Scientist: The target is a DUF538 family protein from Brassicaceae, possibly just one domain of it: MNKVGSYWLGQKANKEFNSVGDDFNSMSSSIEGGTKWLVNKLKGKMQKPLPELLKEFGLPVGIFPQDATNYEFNEETGKLTVFIPEACEVGYRDSSVMRFSTTVSGYLEKGKLAEVEGLKTKVMIWVKVSCISADASKVYFTAGMKKSRSRDAYEVIRPGVAVDKF

The starting design is a 65-residue minibinder: PFEKYGLNVDMLKDGTKEIYEKSPEKLPEILYNFFKFWGDGPTDKERREMVDYAAKELKKYFENQ

Here is the predicted structure of the unmutated complex.
């Protein structure tokens, strides 16, 4: 329930956007020099949506559940950590199922999320997913074995259905 | 063995533990179906060989716990 916390910050940002946006931009040089801590704090709230980050790295945008809106990304190491409110499952257009922990992590690079933790898929049994990679037409999941699937099945963002445990 | 298909038996441990404990005789069929429906590239003969290998490695793992 983020409404109370976000309304406070949204109110301030809204006032700045409507009348102080140009003034804020003219103050940007001083922000870079004297107020870096404030910019870093706001960066966590103003970062691009996860689907746009995935698209930038060439991955299907619909891999993660709709509720996976909070993440940390270290641009120097490539470490991506995605926070999900509760453990959940997503069913995709190709009938595959992914189960997500409340924290899913990996190393993001062009076309790949490597060393994945917190993700399982089920084909007869639940198997940990260790890598997701993609090209223009296919997405590849490494879960005990490597499997190619149509990229299109993972391009639509879908809601997660809560599960008791990961 | 079978690394060209990306086989990683460690990733199968959690999902097969209960099967091994309660009904180990069913494990080969379940592994075969997993390799059939999940794996790209292996022939049916290769899948059966992969089942033999994976079941043996899982047995070693669970019996040494």
């Amino acid at each position: 329930m983020n409404k109370v916390g976000s309304y406070w910050l949204g109110q301030k940002a809204n006032k700045e956007f409507n009348s102080v946006g140009d003034d804020f931009n003219s103050m940007s040089s001083s922000i870079e020099g004297g107020t870096k801590w404030l910019v870093n704090k706001l960066k966590g709230k103003m970062q691009k949506p996860l689907p746009e980050l995935l698209k930038e790295f060439g991955l299907p945008v619909g891999i993660f559940p709709q509720d996976a809106t909070n993440y940390e990304f270290n641009e120097e190491t490539g470490k991506l950590t995605v926070f999900i409110p509760e453990a959940c499952e997503v069913g995709y257009r190709d009938s595959s199922v992914m189960r997500f922990s409340t924290t899913v992590s990996g190393y993001l690079e062009k076309g790949k999320l490597a060393e994945v933790e917190g993700l399982k898929t089920k084909v007869m049994i639940w198997v940990k997913v260790s890598c997701i990679s993609a090209d223009a037409s296919k997405v590849y999941f490494t879960a005990g074995m490597k499997k190619s699937r149509s990229r299109d099945a993972y391009e639509v963002i879908r809601p997660g259905v809560a599960v008791d445990k990961f | 063995p079978f690394e060209k298909y990306g086989l990683n038996v460690d990733m199968l441990k959690d999902g097969t533990k209960e099967i091994y404990e309660k009904s180990p005789e069913k494990l080969p069929e379940i592994l075969y179906n997993f390799f059939k429906f999940w794996g790209d590239g292996p022939t049916d003969k290769e899948r059966r060989e992969m089942v033999d290998y994976a079941a043996k490695e899982l047995k070693k793992y669970f019996e040494n716990q």

How does it sit?

Colleague: All structures and binding effects here are computed, and none is measured. The binder covers a largely hydrophobic patch of target loops and strands. Its Tyr5, Leu7, Phe35 and Pro42 gather around target Met145. From its second helix, Asn33, Phe34 and Phe37 meet the target stretch from Val123 to Val127, while Trp38 reaches across both regions.

Scientist: Binder Met50, in the third helix, only grazes target Met145. What does Met50→Gly do?

Colleague: Predicted affinity falls, and the binder has no reliable placement. Glycine removes a hydrophobic side chain and favors helices poorly, so it may loosen the fold.

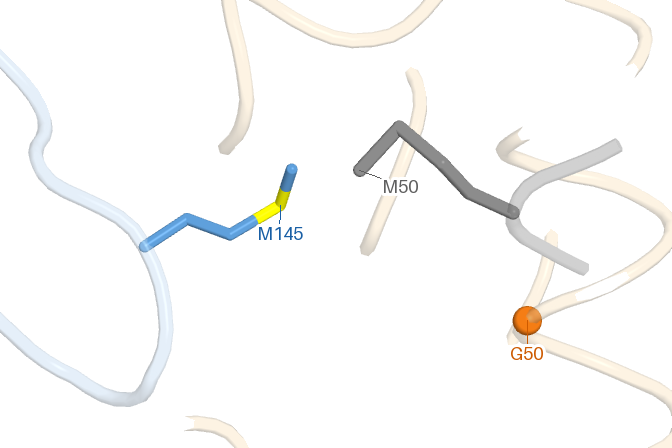
Met50→Gly beside target Met145, with the old side chain gray, the new one orange and target residues blue. In every panel, a dashed line is a polar contact in that particular model; the discussion ignores those that don't recur across predictions.

Scientist: Trp38 lies against target Thr121, Val123, Phe141, Ala143, Met145 and Lys147, and hydrogen-bonds to the Met145 backbone. What about Trp38→Asn?

Colleague: The predicted effect is positive, and this becomes the template, the design that further substitutions build on. Asn38 makes no consistent target contact, but binder Ile30 now meets target Met124, and the Phe34 backbone hydrogen-bonds to target Lys147. Removing the bulky ring may let the helix settle differently.

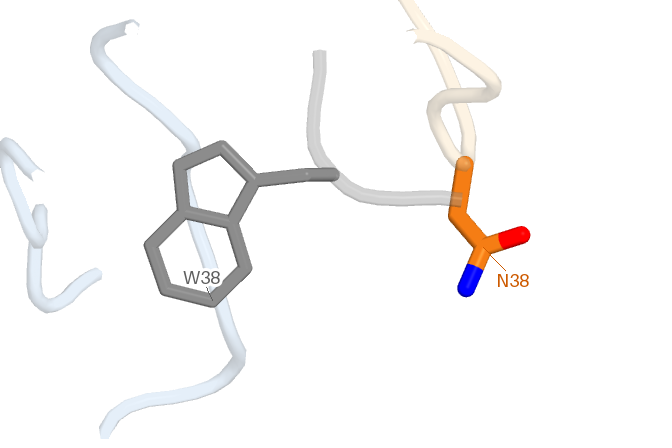
Trp38→Asn, with the old binder laid onto the new pose and no target residue close enough to draw.

Scientist: Leu7, in the binder's opening loop, brushes target Gly144 and Met145. How does Leu7→Phe fare?

Colleague: It lowers predicted affinity, so Leu7 stays. The ring touches those residues just as lightly. Binder Asp14 gains a salt bridge to target Lys128, but Ile30 loses target Met124 and Phe34 loses target Ile125. That lost packing may outweigh the charge pair.

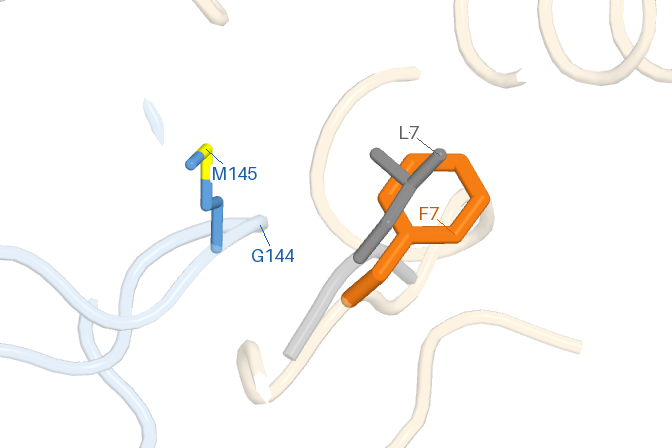
Leu7→Phe with target Gly144 and Met145.

Scientist: In the second helix, Ile30 rests on target Met124 and Phe35 on target Met145. What happens with Ile30→Trp + Phe35→Lys?

Colleague: Predicted affinity falls sharply, and the template stands. No dependable pose emerges. Tryptophan could crowd the interface and lysine puts charge into hydrophobic packing, but this design cannot separate their effects.

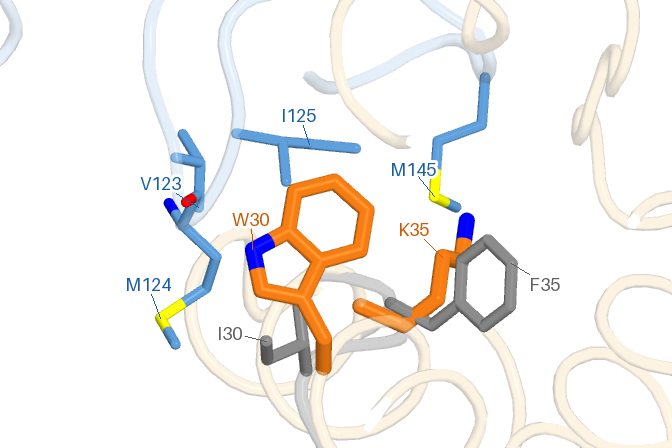
Ile30→Trp + Phe35→Lys laid onto the earlier pose, with target Val123, Met124, Ile125 and Met145.

Scientist: And Ile30→Val alone, at that same contact with target Met124?

Colleague: Predicted affinity rises, and Val30 joins the template. Valine still rests on Met124. A slightly smaller branched side chain may fit more easily, though the contacts don't explain the gain.

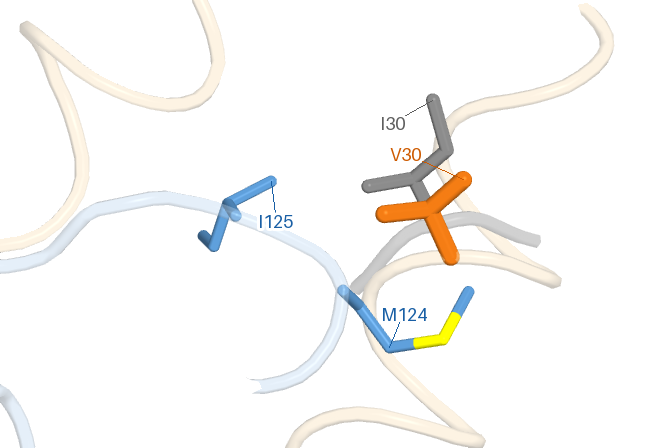
Ile30→Val with target Met124 and Ile125.

Scientist: Leu7 skims target Gly144 and Met145, Met11 in the first helix lies on target Lys128 and Gly144, and Asn33 meets target Met124. What of Leu7→Phe + Met11→Ala + Asn33→Lys?

Colleague: Together they have a positive predicted effect, and all three are carried forward. Ala11 sits against Lys128 and forms a backbone-to-backbone hydrogen bond with it, perhaps because a small side chain lets the chains approach. Lys33 keeps Met124, and Phe7 still makes only light contact.

Elsewhere, binder Leu12 and Phe34 reach target Gly144, and Asp14 pairs with target Lys120. Binder Thr16, Val30 and Phe34 lose target Ile125, Met124 and Met145, respectively. No single substitution can take the credit, and Leu7→Phe alone was unfavorable.

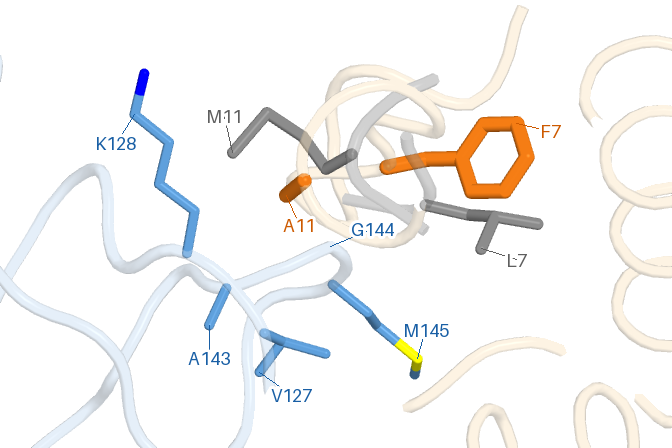
Met11→Ala and Leu7→Phe with target Val127, Lys128, Ala143, Gly144 and Met145.

Scientist: Phe7 is only at the fringe of target Gly144 and Met145. What does Phe7→Lys give?

Colleague: A large fall in predicted affinity, so Phe7 remains. The complex has no convincing arrangement. Leucine and phenylalanine both support a pose, which suggests this position needs a hydrophobic side chain, possibly for the binder's own packing.

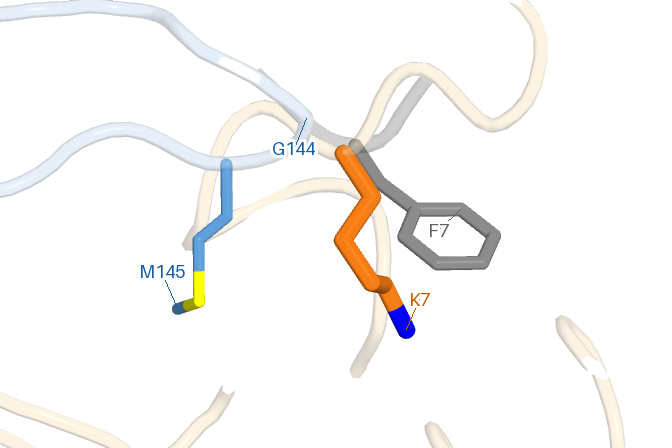
Phe7→Lys with target Gly144 and Met145.

Scientist: Gly15, in the first helix, lightly touches target Ile125 and Trp126, and Met50 grazes target Met145. How about Gly15→Ile + Met50→Tyr?

Colleague: The predicted effect is strongly negative, and neither is kept. The binder's position becomes uncertain. Both add bulk, so isoleucine might collide with the target or tyrosine might strain the binder's core.

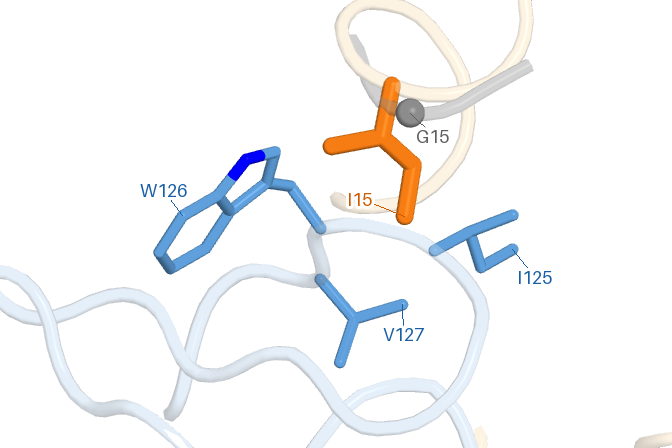
Gly15→Ile laid onto the earlier pose, with target Ile125, Trp126 and Val127.

Scientist: Ala11 has its packing and backbone hydrogen bond with target Lys128. What follows from Ala11→Tyr?

Colleague: Predicted affinity falls steeply, and the template keeps alanine. Tyrosine lies against Lys128 and Ser130, but the backbone bond is gone. Binder Phe34 also trades target Met124 and Gly144 for Val123. The ring probably holds the backbones apart, which fits that bond's absence with methionine too.

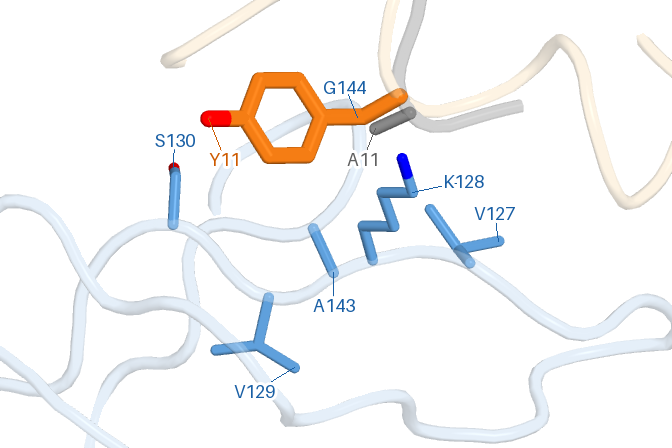
Ala11→Tyr with target Val127, Lys128, Val129, Ser130 and Gly144.

Scientist: Phe35 presses on target Met145. What is the effect of Phe35→Arg?

Colleague: It is strongly negative in the predictions, so Phe35 stays. No trustworthy pose is found. Methionine's nonpolar side chain suits an aromatic neighbor, and burying a charge beside it is likely costly. The earlier design containing Lys35 is consistent with that.

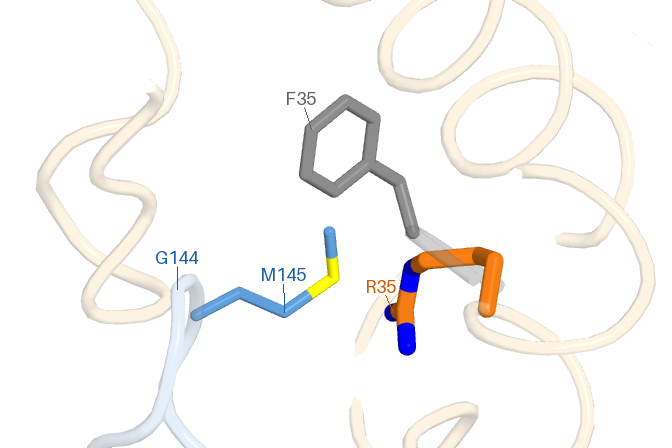
Phe35→Arg with target Gly144 and Met145.

Scientist: Leu12 contacts target Val127 and Gly144, Asp14 forms a salt bridge with target Lys120, and Lys33 lies along target Met124. What about Leu12→Asn + Asp14→Tyr + Lys33→Val?

Colleague: Predicted affinity falls a long way, leaving the template unchanged. The binder has no well-defined placement. The substitutions make a hydrophobic contact polar, remove a charge pair and shorten the reach toward Met124. Any of these could contribute.

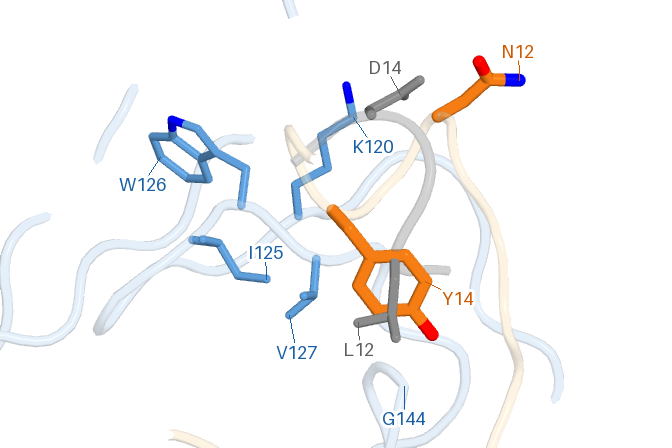
Asp14→Tyr and Leu12→Asn laid onto the earlier pose, with target Lys120, Ile125, Trp126, Val127 and Gly144.

Scientist: Back at Phe35 and its contact with target Met145, what does Phe35→Ile do?

Colleague: The predicted effect is very negative, and phenylalanine is retained. Isoleucine still meets Met145, and binder Phe7 now packs there as well. However, Ala11 loses its packing on target Lys128, Leu12 on Gly144, and Phe34 on Met124. Hydrophobicity alone seems insufficient, and the flat ring may help set the surrounding geometry.

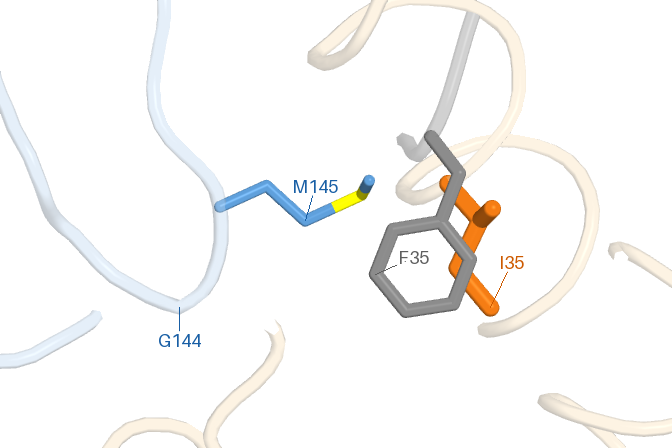
Phe35→Ile with target Gly144 and Met145.

Scientist: Tyr5 bonds backbone to backbone with target Lys146, and Asp14 pairs with target Lys120. Phe34 covers target Met124, Ile125, Val127, Gly144 and Lys147, with a backbone hydrogen bond to Lys147. How does Tyr5→Phe + Asp14→Asn + Phe34→His fare?

Colleague: Predicted affinity falls markedly, and none is adopted. Phe5 preserves the backbone bond, while Asn14 loses the salt bridge and only brushes target Lys128. His34 keeps the Lys147 bond and adds one to the target Ala143 backbone, but its packing shrinks to Val127. Binder Val30 gains target Ile125, and Ala11 loses its packing on Lys128. Reduced hydrophobic coverage is a plausible cause, though the lost charge may matter too.

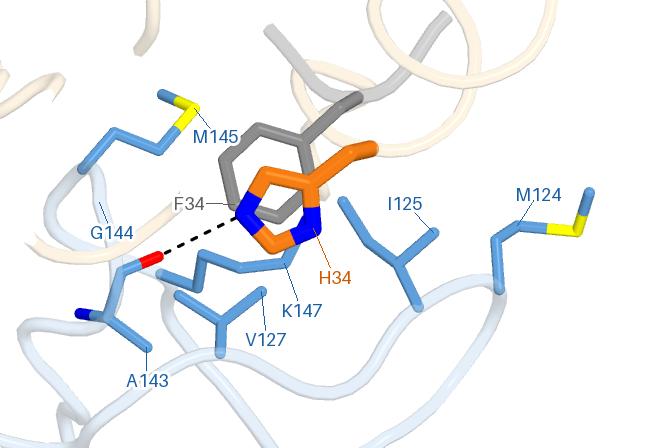
Phe34→His with target Met124, Ile125, Val127, Ala143, Gly144 and Lys147.

Scientist: Gly6 has a backbone-to-backbone hydrogen bond with target Met145, Lys33 touches target Met124, and Phe34 spans that same broad patch. What about Gly6→Ser + Lys33→Ile + Phe34→Gln?

Colleague: The predicted effect is heavily negative, so the template holds. No credible pose remains. This is another polar replacement for Phe34, but serine could also restrict a loop shape that glycine allows, and isoleucine's part is unresolved.

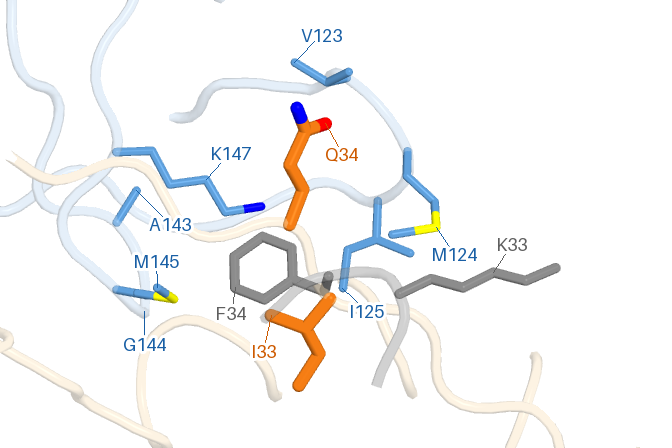
Phe34→Gln and Lys33→Ile laid onto the earlier pose, with target Val123, Met124, Ile125, Gly144, Met145 and Lys147.

Scientist: Phe37 now lies against target Met145, which Met50 barely reaches. What comes of Phe37→Glu + Met50→Leu?

Colleague: Predicted affinity rises, and both enter the template. Glu37 only skims target Val123, Met124 and Lys147, while Leu50 packs against Met145. Binder Tyr5 and Phe7 also close onto Met145, and Phe34 shifts from target Met124 to Val123. Leu12 loses target Gly144, and Asp14 loses its salt bridge. Better enclosure of Met145 may outweigh those losses, but neither substitution is tested alone.

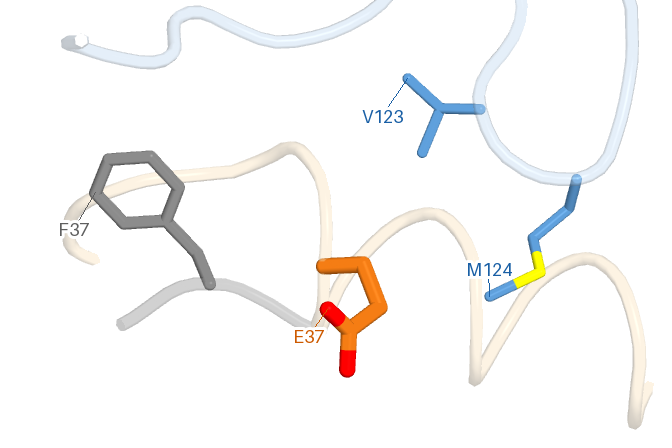
Phe37→Glu, with the old binder laid onto the new pose, beside target Val123 and Met124.

Scientist: Tyr5 now rests on target Met145 and keeps its backbone bond to target Lys146, while Gly15 sits just beside target Ile125 and Trp126. What does Tyr5→Glu + Gly15→Val do?

Colleague: It brings a large fall in predicted affinity and is not kept. The pose becomes unreliable. Glutamate swaps a ring for a charge beside Met145, and valine adds bulk where there may be little room. Either could be responsible.

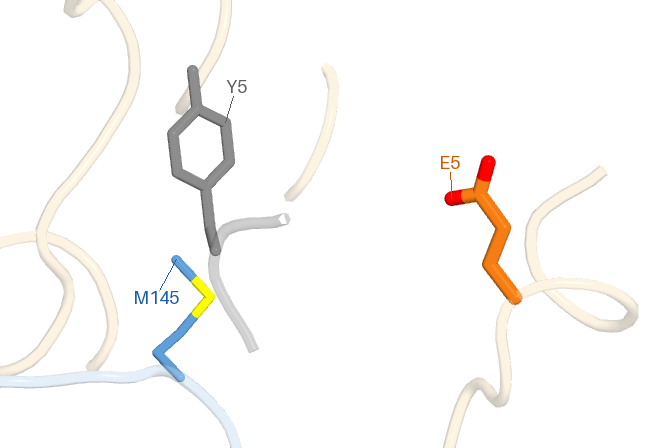
Tyr5→Glu laid onto the earlier pose, with target Met145.

Scientist: Which design is best overall?

Colleague: The one carrying Leu7→Phe + Met11→Ala + Ile30→Val + Asn33→Lys + Phe37→Glu + Trp38→Asn + Met50→Leu. Its predicted affinity is far above the starting design's, and its interface is modelled with confidence.

Its sequence is: PFEKYGFNVDALKDGTKEIYEKSPEKLPEVLYKFFKENGDGPTDKERRELVDYAAKELKKYFENQ

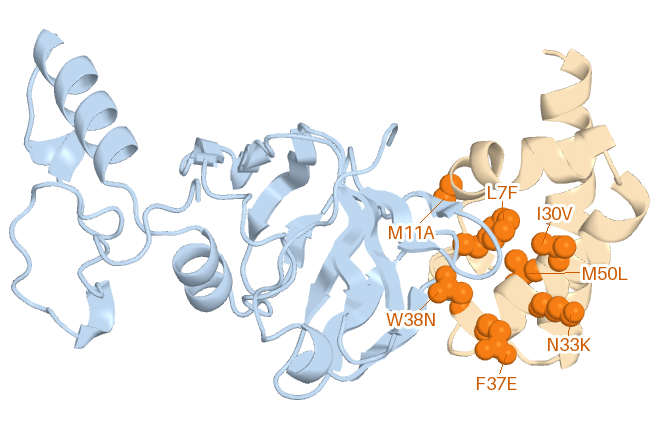
The final complex, with the target pale blue, the binder pale orange and side chains that differ from the start as orange spheres.

Scientist: So what does this target want from a binder?

Colleague: The predictions favor a hydrophobic enclosure for target Met145, formed by binder Tyr5, Phe7, Phe34, Phe35, Pro42 and Leu50. Phe34 also covers target Val123, Val127 and Gly144, with Leu12 on Val127 and Lys33 along Met124.

Backbone-to-backbone hydrogen bonds support that packing: binder Tyr5 and Asp40 with target Lys146, Asn8 with Gly144, and Ala11 with Lys128. Asp40 adds a salt bridge to target Lys147 and hydrogen bonds to Ser148. Asn38 ends up against target Val123, bonded to the Ala143 backbone.

On the binder, the predictions favor phenylalanine at 35, a hydrophobic residue at 7, a small one at 11, valine over isoleucine at 30, and asparagine over tryptophan at 38. They argue against positive charge at 7 or 35, a large ring at 11, and glycine at 50. Polar residues at 34 and bulk at 15 also look unfavorable, though that evidence comes only from combined substitutions.